The target is an Actinomycetes protein of the carboxymuconolactone decarboxylase family, or possibly one domain of it. Its site is a largely hydrophobic helical surface, edged by polar side chains and a loop.

Target sequence: MPPCAHSAAPDAGPGTPDRPITSTTISLVQLRAGQIVGSTYLAILHAGNLRTAGESEERIAAVATWRDAPYFTDAERAALALVEAVLRPGGAG

Starting design, an 84-residue minibinder: SPSDREVRRRLQRLQERFERFVERIERSDRPLTSEEDARLFKIFRSLVILNARFERDPGSVSLEEVREVERALERLIEMYERRQ

Predicted structure:
Amino acid sequence: MPPCAHSAAPDAGPGTPDRPITSTTISLVQLRAGQIVGSTYLAILHAGNLRTAGESEERIAAVATWRDAPYFTDAERAALALVEAVLRPGGAG
Amino acid sequence: SPSDREVRRRLQRLQERFERFVERIERSDRPLTSEEDARLFKIFRSLVILNARFERDPGSVSLEEVREVERALERLIEMYERRQ
Repeated sequence: MPPCAHSAAPDAGPGTPDRPITSTTISLVQLRAGQIVGSTYLAILHAGNLRTAGESEERIAAVATWRDAPYFTDAERAALALVEAVLRPGGAG
Repeated sequence: SPSDREVRRRLQRLQERFERFVERIERSDRPLTSEEDARLFKIFRSLVILNARFERDPGSVSLEEVREVERALERLIEMYERRQ
């Protein structure tokens, strides 16, 4: 996955000393998970958590297209990529 | 079904407990060790998977799967607290 104007990320994924899991990361990932599985419940819940935490509507809306959006840190991108991989396995049948 | 409602309730409580622990770490001056961090990540991954499976098909998630993650979180919290 090419970086979008970011420096190259370390090899470590989320949950390492360089990329601790944060409350924001949890909500971003779970919002994306809800979008992937088509759950209005998960999407509303976690978008609400992000709003309560003070996140902008632009950033919340951008989660669906996070690969192309400029709103996410390298750690957040790694977490979003992981949820994509976990919930959308490759095209192997 | 009564089993599905129990699983949902436990998943919700587990998610809340996980979130509160992360908030606690965020406020603390004491970072997680590498092992604690790895355990936290594994629990988070499990939560993402179980929540997603439950939303697609509640019957696909057993109470024992949720309990296993609950126990993993409890062990992690205990490990962290023993270092304080």

Two binder helices face the site. The first runs past target Ile26, Gln30 and Tyr41, and the second past target Ile21, Val29, Leu82 and Leu87. Every structure and binding outcome here comes from computation, not experiment. Each variant is made from the current lead, initially the starting design, and replaces it only when predicted to bind better.

The first variant, Ser34→Asn/Ile49→Val, is predicted to impair binding. Binder Ile49 rests against target Val86, whereas valine, a carbon shorter, only grazes Val86 and Leu87. Position 34 hardly engages the target in either form, so the thinner hydrophobic contact is the likelier cause.

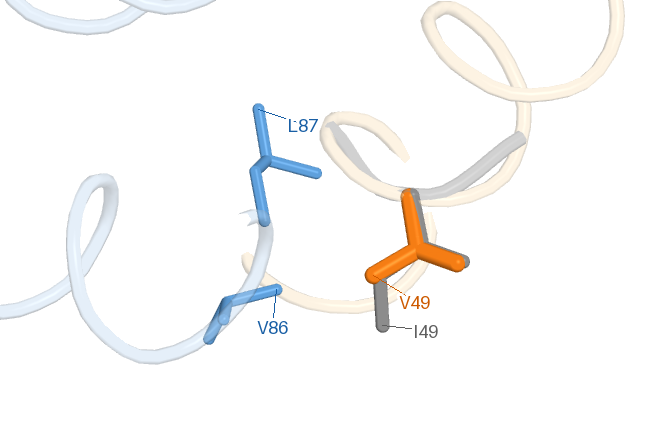
Ile49→Val near target Val86 and Leu87, with the old side chain gray, the new one orange and target residues blue. Dashes in these pictures mark polar contacts in a single prediction; only those that persist from model to model count as bonds in the text.

Gln12→Lys/Glu26→Asn is predicted to impair binding. Binder Gln12 hydrogen-bonds to target Tyr41, and Glu26 to both the backbone and side chain of target Ser23. Lysine cannot accept a hydrogen bond and asparagine has less reach than glutamate; neither keeps more than a glancing contact.

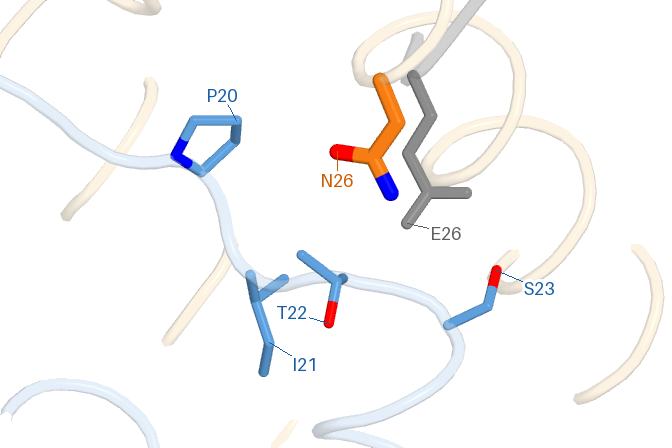
Glu26→Asn beside target Pro20, Ile21, Thr22 and Ser23.

With Phe44→Ser/Arg56→Glu, binding is predicted to be severely impaired, and no reliable docking emerges. In the lead, binder Phe44 covers target Ile21, Ile26 and Val29, while Arg56 lies against target Val37. A small polar serine would leave that hydrophobic patch uncovered, though the charge reversal may also contribute.

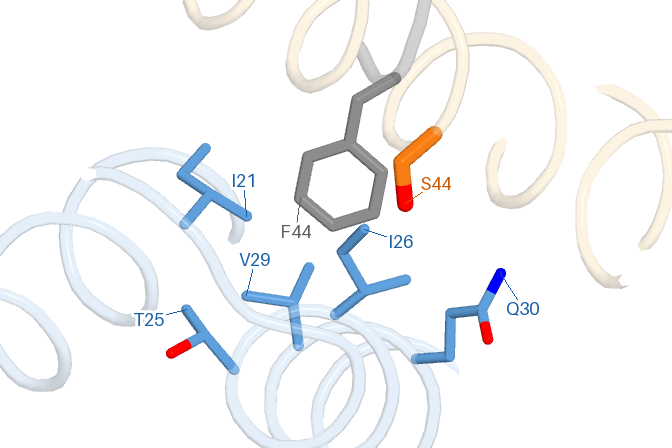
Phe44→Ser with target Ile21, Ile26 and Val29.

Val22→Ile/Asp37→Thr/Val48→Glu is predicted to impair binding heavily, and the binder's placement is again uncertain. The original side chains meet target Thr22 and Ile26, Thr16, and Leu87, respectively. Pressing a carboxylate against leucine at position 48 is the most suspect change, but the swaps cannot be separated.

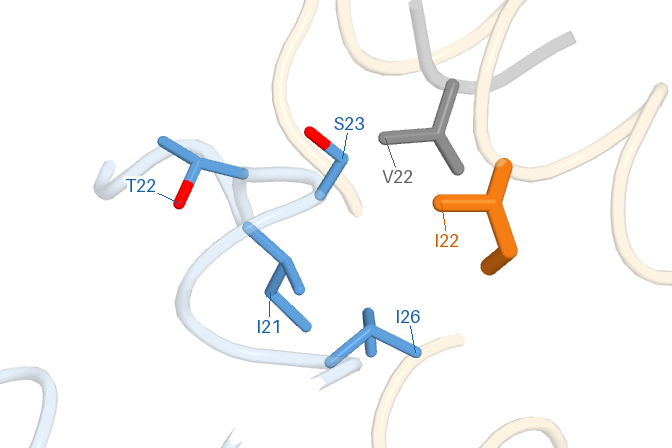
Val22→Ile among target Ile21, Thr22, Ser23 and Ile26.

Asp37→Ser/Phe44→Met is predicted to improve binding and becomes the current lead. Binder Ser37 keeps the contact with target Thr16. Met44 holds target Ile21 but gives up Ile26 and Val29, while binder Arg45 now meets target Leu82. Flexible methionine may let the helix settle differently, although the contacts alone do not explain the gain.

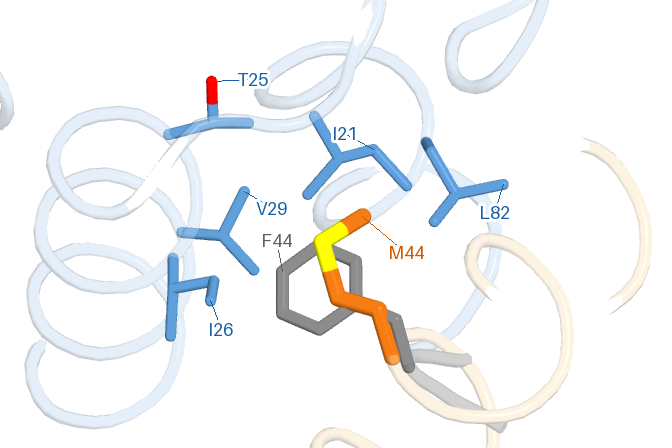
Phe44→Met with target Ile21, Ile26, Val29 and Leu82.

For Glu26→His/Arg53→Glu, the prediction is badly impaired binding, in a different pose. Binder position 26 abandons target Ser23, and the histidine instead hydrogen-bonds to the backbone of target Ala85 and Val86. Binder Glu53, at a previously uninvolved position, forms a salt bridge with target Arg19. These new bonds apparently cannot replace the original arrangement.

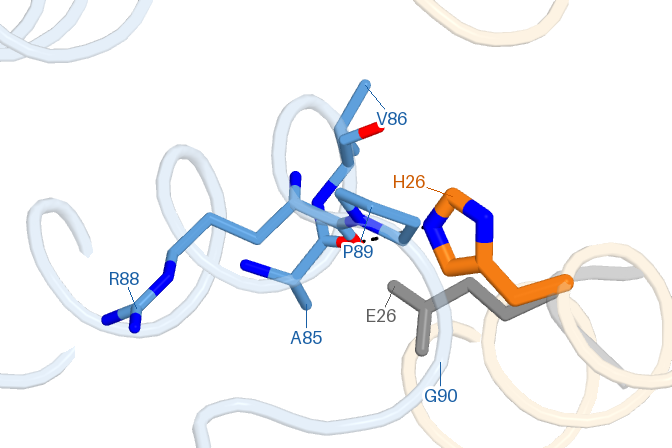
Glu26→His near target Ala85, Val86 and Arg88, with the old binder superposed on the new pose.

Gln12→Asp/Glu19→Thr/Leu40→Glu is predicted to improve binding, and all its swaps carry forward. Binder Glu40 keeps leucine's contact with target Ile21 and adds a salt bridge to target Arg19, a good match for a side chain with a nonpolar stem and charged tip. Asp12 preserves the hydrogen bond to target Tyr41, while Thr19 only brushes target Ser23 and Ile26. Elsewhere, binder Met44 gains target Val29 and Phe41 loses target Pro14. The salt bridge is a plausible, though unisolated, source of the gain.

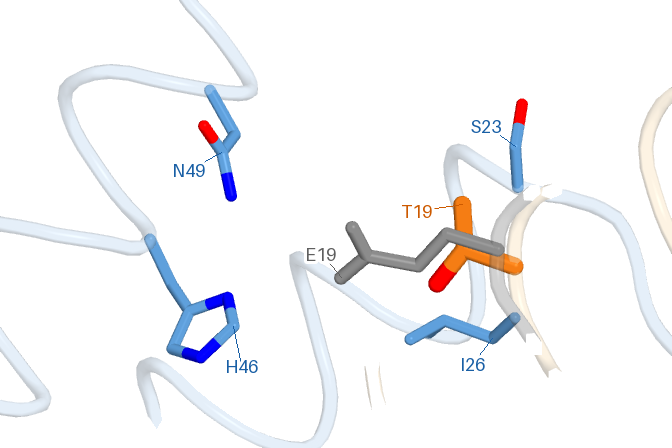
Glu19→Thr near target Ser23 and Ile26.

Asp29→Asn/Glu40→Trp is predicted to impair binding sharply. Binder position 29, in a loop, stays clear of the target. Trp40 reaches target Ile21 and Ile26 but forfeits the salt bridge, and the pose shifts, separating binder Met44, Arg45 and Val48 from target Ile21, Leu82 and Val83, respectively. The bulky ring probably displaces the helix.

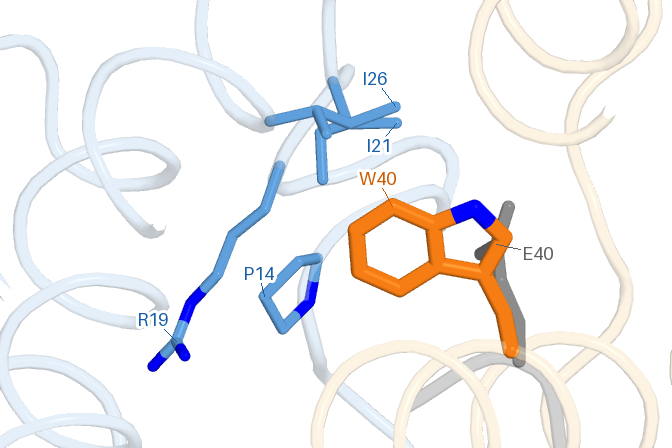
Glu40→Trp with target Arg19, Ile21 and Ile26.

Next comes Glu40→Gln/Glu55→Ile, which is predicted to impair binding. Binder Gln40 still meets target Ile21 but has no charge to pair with Arg19. Ile55 lies against target Val37, Ser39 and Leu42, without glutamate's hydrogen bond to Ser39. Either lost polar interaction could be responsible.

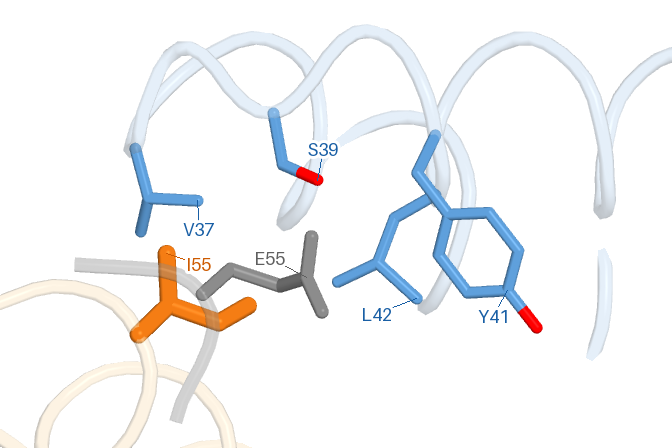
Glu55→Ile among target Val37, Ser39, Tyr41 and Leu42.

Gln15→Leu/Val48→Leu leaves predicted binding essentially unchanged, so the lead stands. Binder Leu15 leans on target Ile26 and Gln30 without glutamine's hydrogen bond, and binder Asn51 now bonds to Gln30 instead. Leu48 keeps target Val83 and exchanges Leu87 for Val29 and Val86, as binder Met44 lets go of Val29. The trades seem to balance.

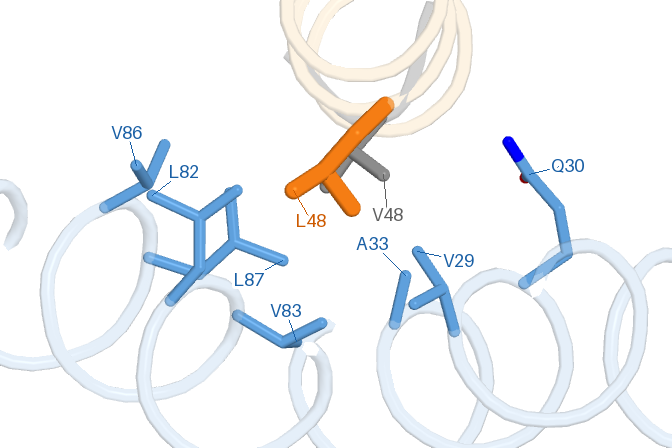
Val48→Leu with target Val29, Val83, Val86 and Leu87.

Gln15→Thr/Val22→Phe is predicted to impair binding substantially. Binder Thr15 loses the hydrogen bond to target Gln30. Phe22 retains valine's contacts with target Ile21, Thr22 and Ile26 and spreads onto Arg19 and Ser23. The ring may crowd this corner despite touching more of it.

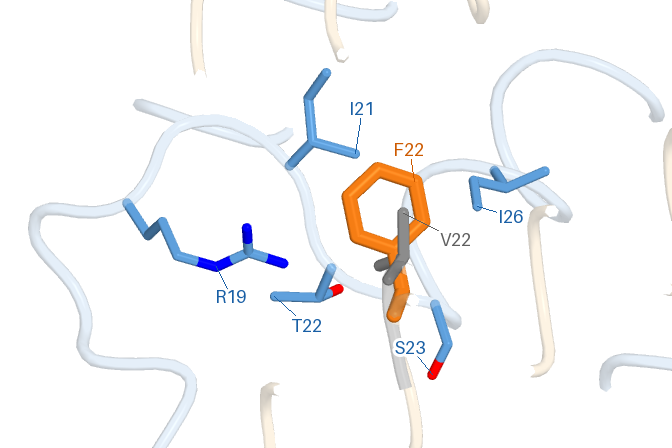
Val22→Phe against target Arg19, Ile21, Thr22, Ser23 and Ile26.

Phe41→Tyr/Met44→Asp is predicted to impair binding greatly. The binder's new tyrosine keeps target Ile21 but exchanges Leu82 for Pro20. Asp44 loses target Val29, and binder Val48 slips off target Leu87. Burying a charge beside Ile21 is probably costly, and the added hydroxyl may compound it.

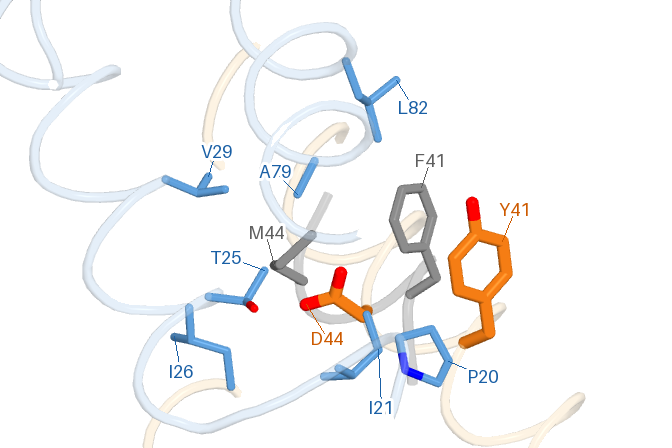
Met44→Asp/Phe41→Tyr with target Pro20, Ile21, Val29 and Leu82.

Gln15→Ala/Arg27→Asn/Met44→Leu makes no real difference to predicted binding and is not kept. Binder Leu44 covers target Ile21, Ile26 and Val29, so another aliphatic side chain appears acceptable here. Position 27 stays off the interface, and Ala15 drops away from target Gln30, suggesting that glutamine's hydrogen bond is dispensable.

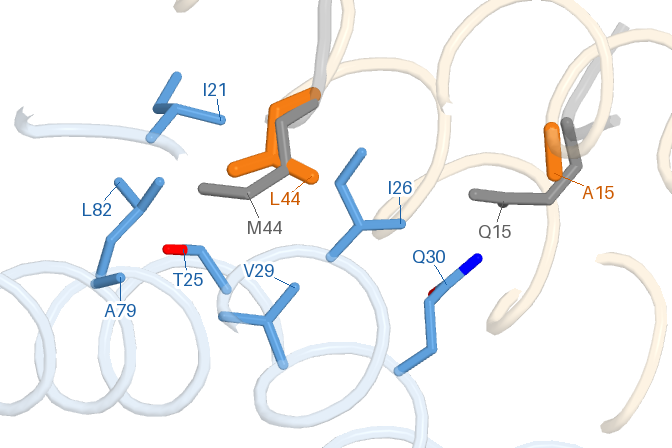
Met44→Leu/Gln15→Ala with target Ile21, Ile26, Val29 and Gln30.

With Arg27→Lys/Leu47→Ile, predicted binding holds about level, and the lead stays. Both swaps are conservative and peripheral: binder position 27 has no lasting target contact, and either isomer at 47 just skims target Gln30. Some neighbouring hydrophobic contacts loosen, with little apparent consequence.

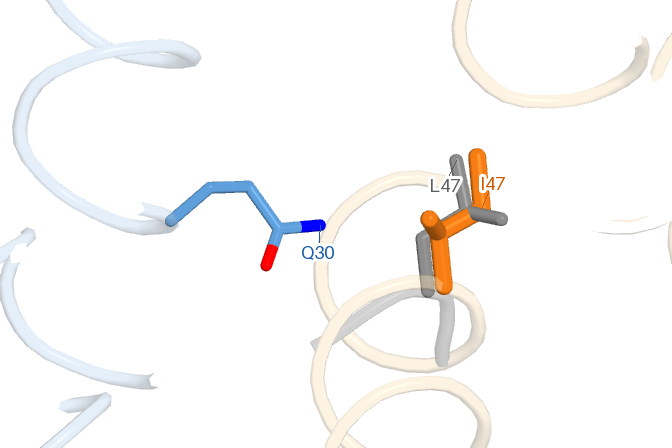
Leu47→Ile beside target Gln30.

The variant Glu40→Asp/Leu47→Phe is predicted to impair binding. Binder Asp40 keeps the charge and the contact with target Ile21, but the salt bridge to Arg19 disappears, presumably because aspartate is too short. Phe47 makes fuller contact with target Gln30, without any net benefit.

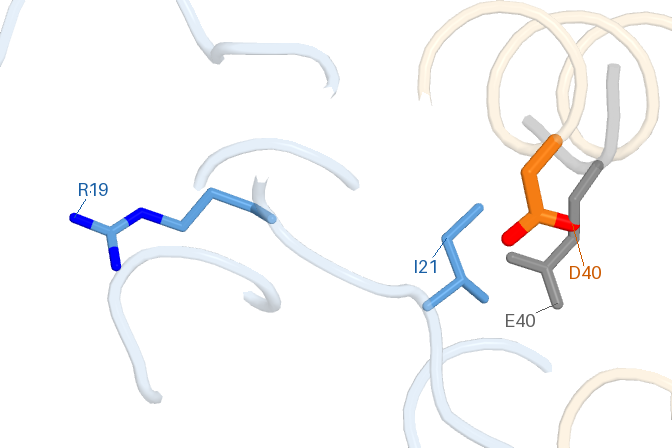
Glu40→Asp near target Arg19 and Ile21.

Phe41→Tyr/Glu55→Asp is predicted to impair binding. This time the binder's tyrosine retains both target Ile21 and Leu82. Asp55 still hydrogen-bonds to target Ser39 but no longer lies along target Tyr41 and Leu42. Glutamate's length may therefore matter, although a penalty from the tyrosine hydroxyl remains possible.

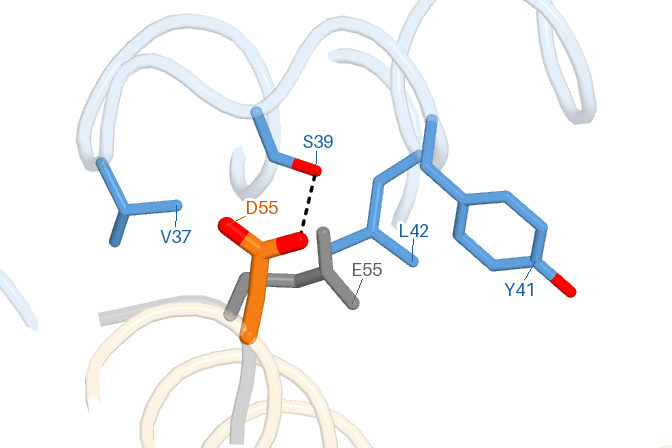
Glu55→Asp with target Ser39, Tyr41 and Leu42.

Gln15→Thr/Arg45→Val is predicted to improve binding and takes over as the current lead. Both positions lose contact: binder Thr15 only brushes target Ile26, Gln30 and His46, and Val45 grazes target Leu82, where arginine lay against Leu82 and Val86. Binder Ile49 also eases off Val86, but Asp12, Thr19 and Asn51 settle against target Tyr41, Ser23 and Gln30, respectively. Removing a large charged group from a hydrophobic surface may help. Since Thr15 is tolerated here, Phe22 looks the likelier cause of the earlier drop with Gln15→Thr/Val22→Phe.

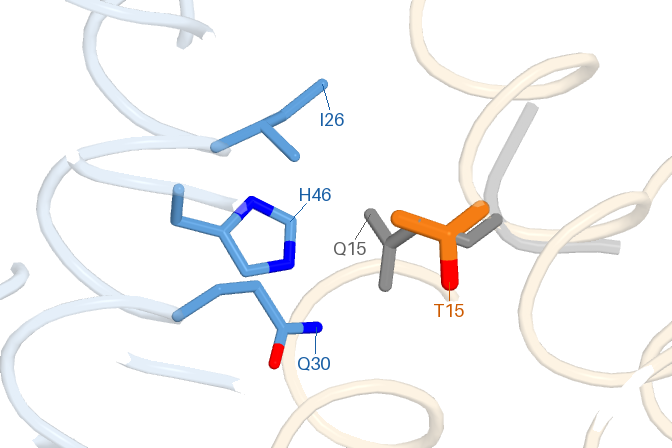
Gln15→Thr near target Ile26, Gln30 and His46.

Arg8→Gln/Phe18→Met/Ile49→Tyr is predicted to impair binding markedly. Binder Gln8 loses arginine's contact with target Tyr41, and Met18 scarcely reaches target Ile26, which phenylalanine covered. Tyr49 extends to target Val86 and Ala92, while binder Val48 loses target Leu87. The damage could arise on either helix.

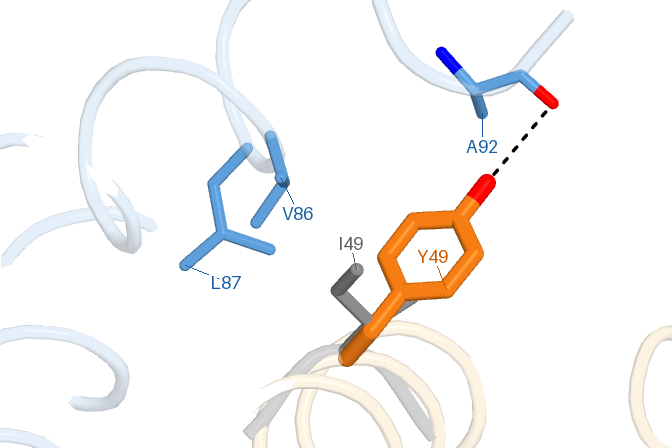
Ile49→Tyr near target Val86, Leu87 and Ala92, with the old binder superposed on the new pose.

Ala52→Pro/Arg56→His is predicted to impair binding severely. Binder Pro52 adds target Ala33, Val37 and Leu42 to alanine's contact with Leu87, but proline lacks the amide hydrogen a helix needs and may distort it. His56 loses arginine's contact with target Val37, and binder Val48 moves from target Leu87 to Val86.

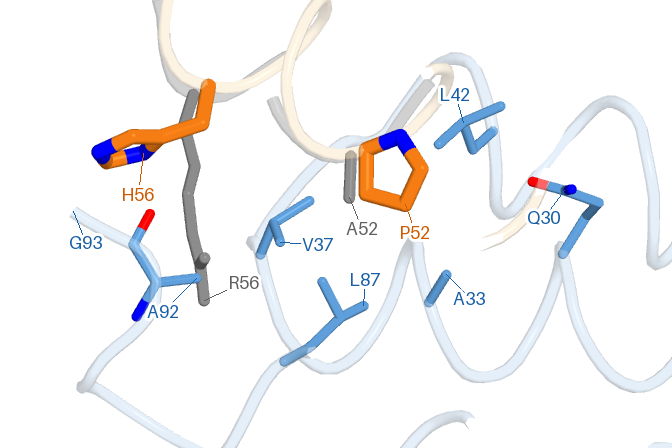
Ala52→Pro/Arg56→His with target Ala33, Val37, Leu42 and Leu87.

The best design overall carries Gln12→Asp/Gln15→Thr/Glu19→Thr/Asp37→Ser/Leu40→Glu/Phe44→Met/Arg45→Val. Its interface is modelled with confidence, and it is predicted to bind far better than the starting design.

Final sequence: SPSDREVRRRLDRLTERFTRFVERIERSDRPLTSEESAREFKIMVSLVILNARFERDPGSVSLEEVREVERALERLIEMYERRQ

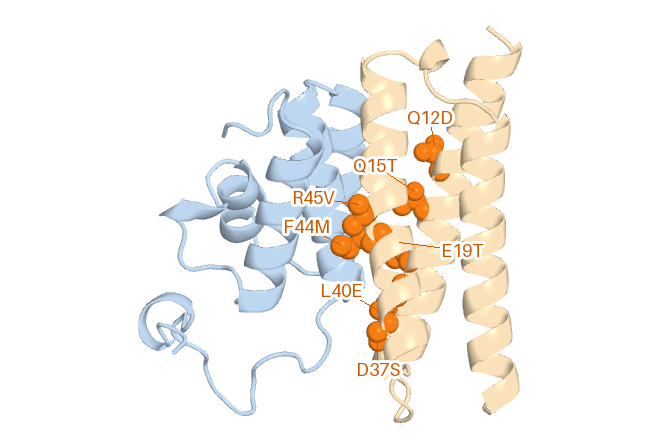
The final complex, with the target pale blue, the binder pale orange and side chains that differ from the start as orange spheres.

For this target, the predictions favor a hydrophobic centre with polar anchors around it, though the swaps came in groups and individual roles are inferred. The centre uses binder Phe41 against target Ile21 and Leu82, methionine or leucine at 44 against Ile21 and Val29, valine or leucine at 48 near Val83, and alanine at 52 against Leu87. On the first helix, binder Phe18 and a compact Val22 cover target Ile26.

At the edges, the predictions favor glutamate's charge and reach at binder position 40 for target Arg19, and glutamate again at 26 for target Ser23 and at 55 for target Ser39. Binder Arg8 and a hydrogen-bond acceptor at 12 engage target Tyr41, and binder Arg56 rests against target Val37. Positions 15 and 27 appear permissive, and valine serves at 45. The changes to avoid, on these predictions, are polar or charged side chains at 44 and 48, bulky rings at 22 and 40, tyrosine at 41, proline at 52, and shortening or neutralizing the anchoring glutamates.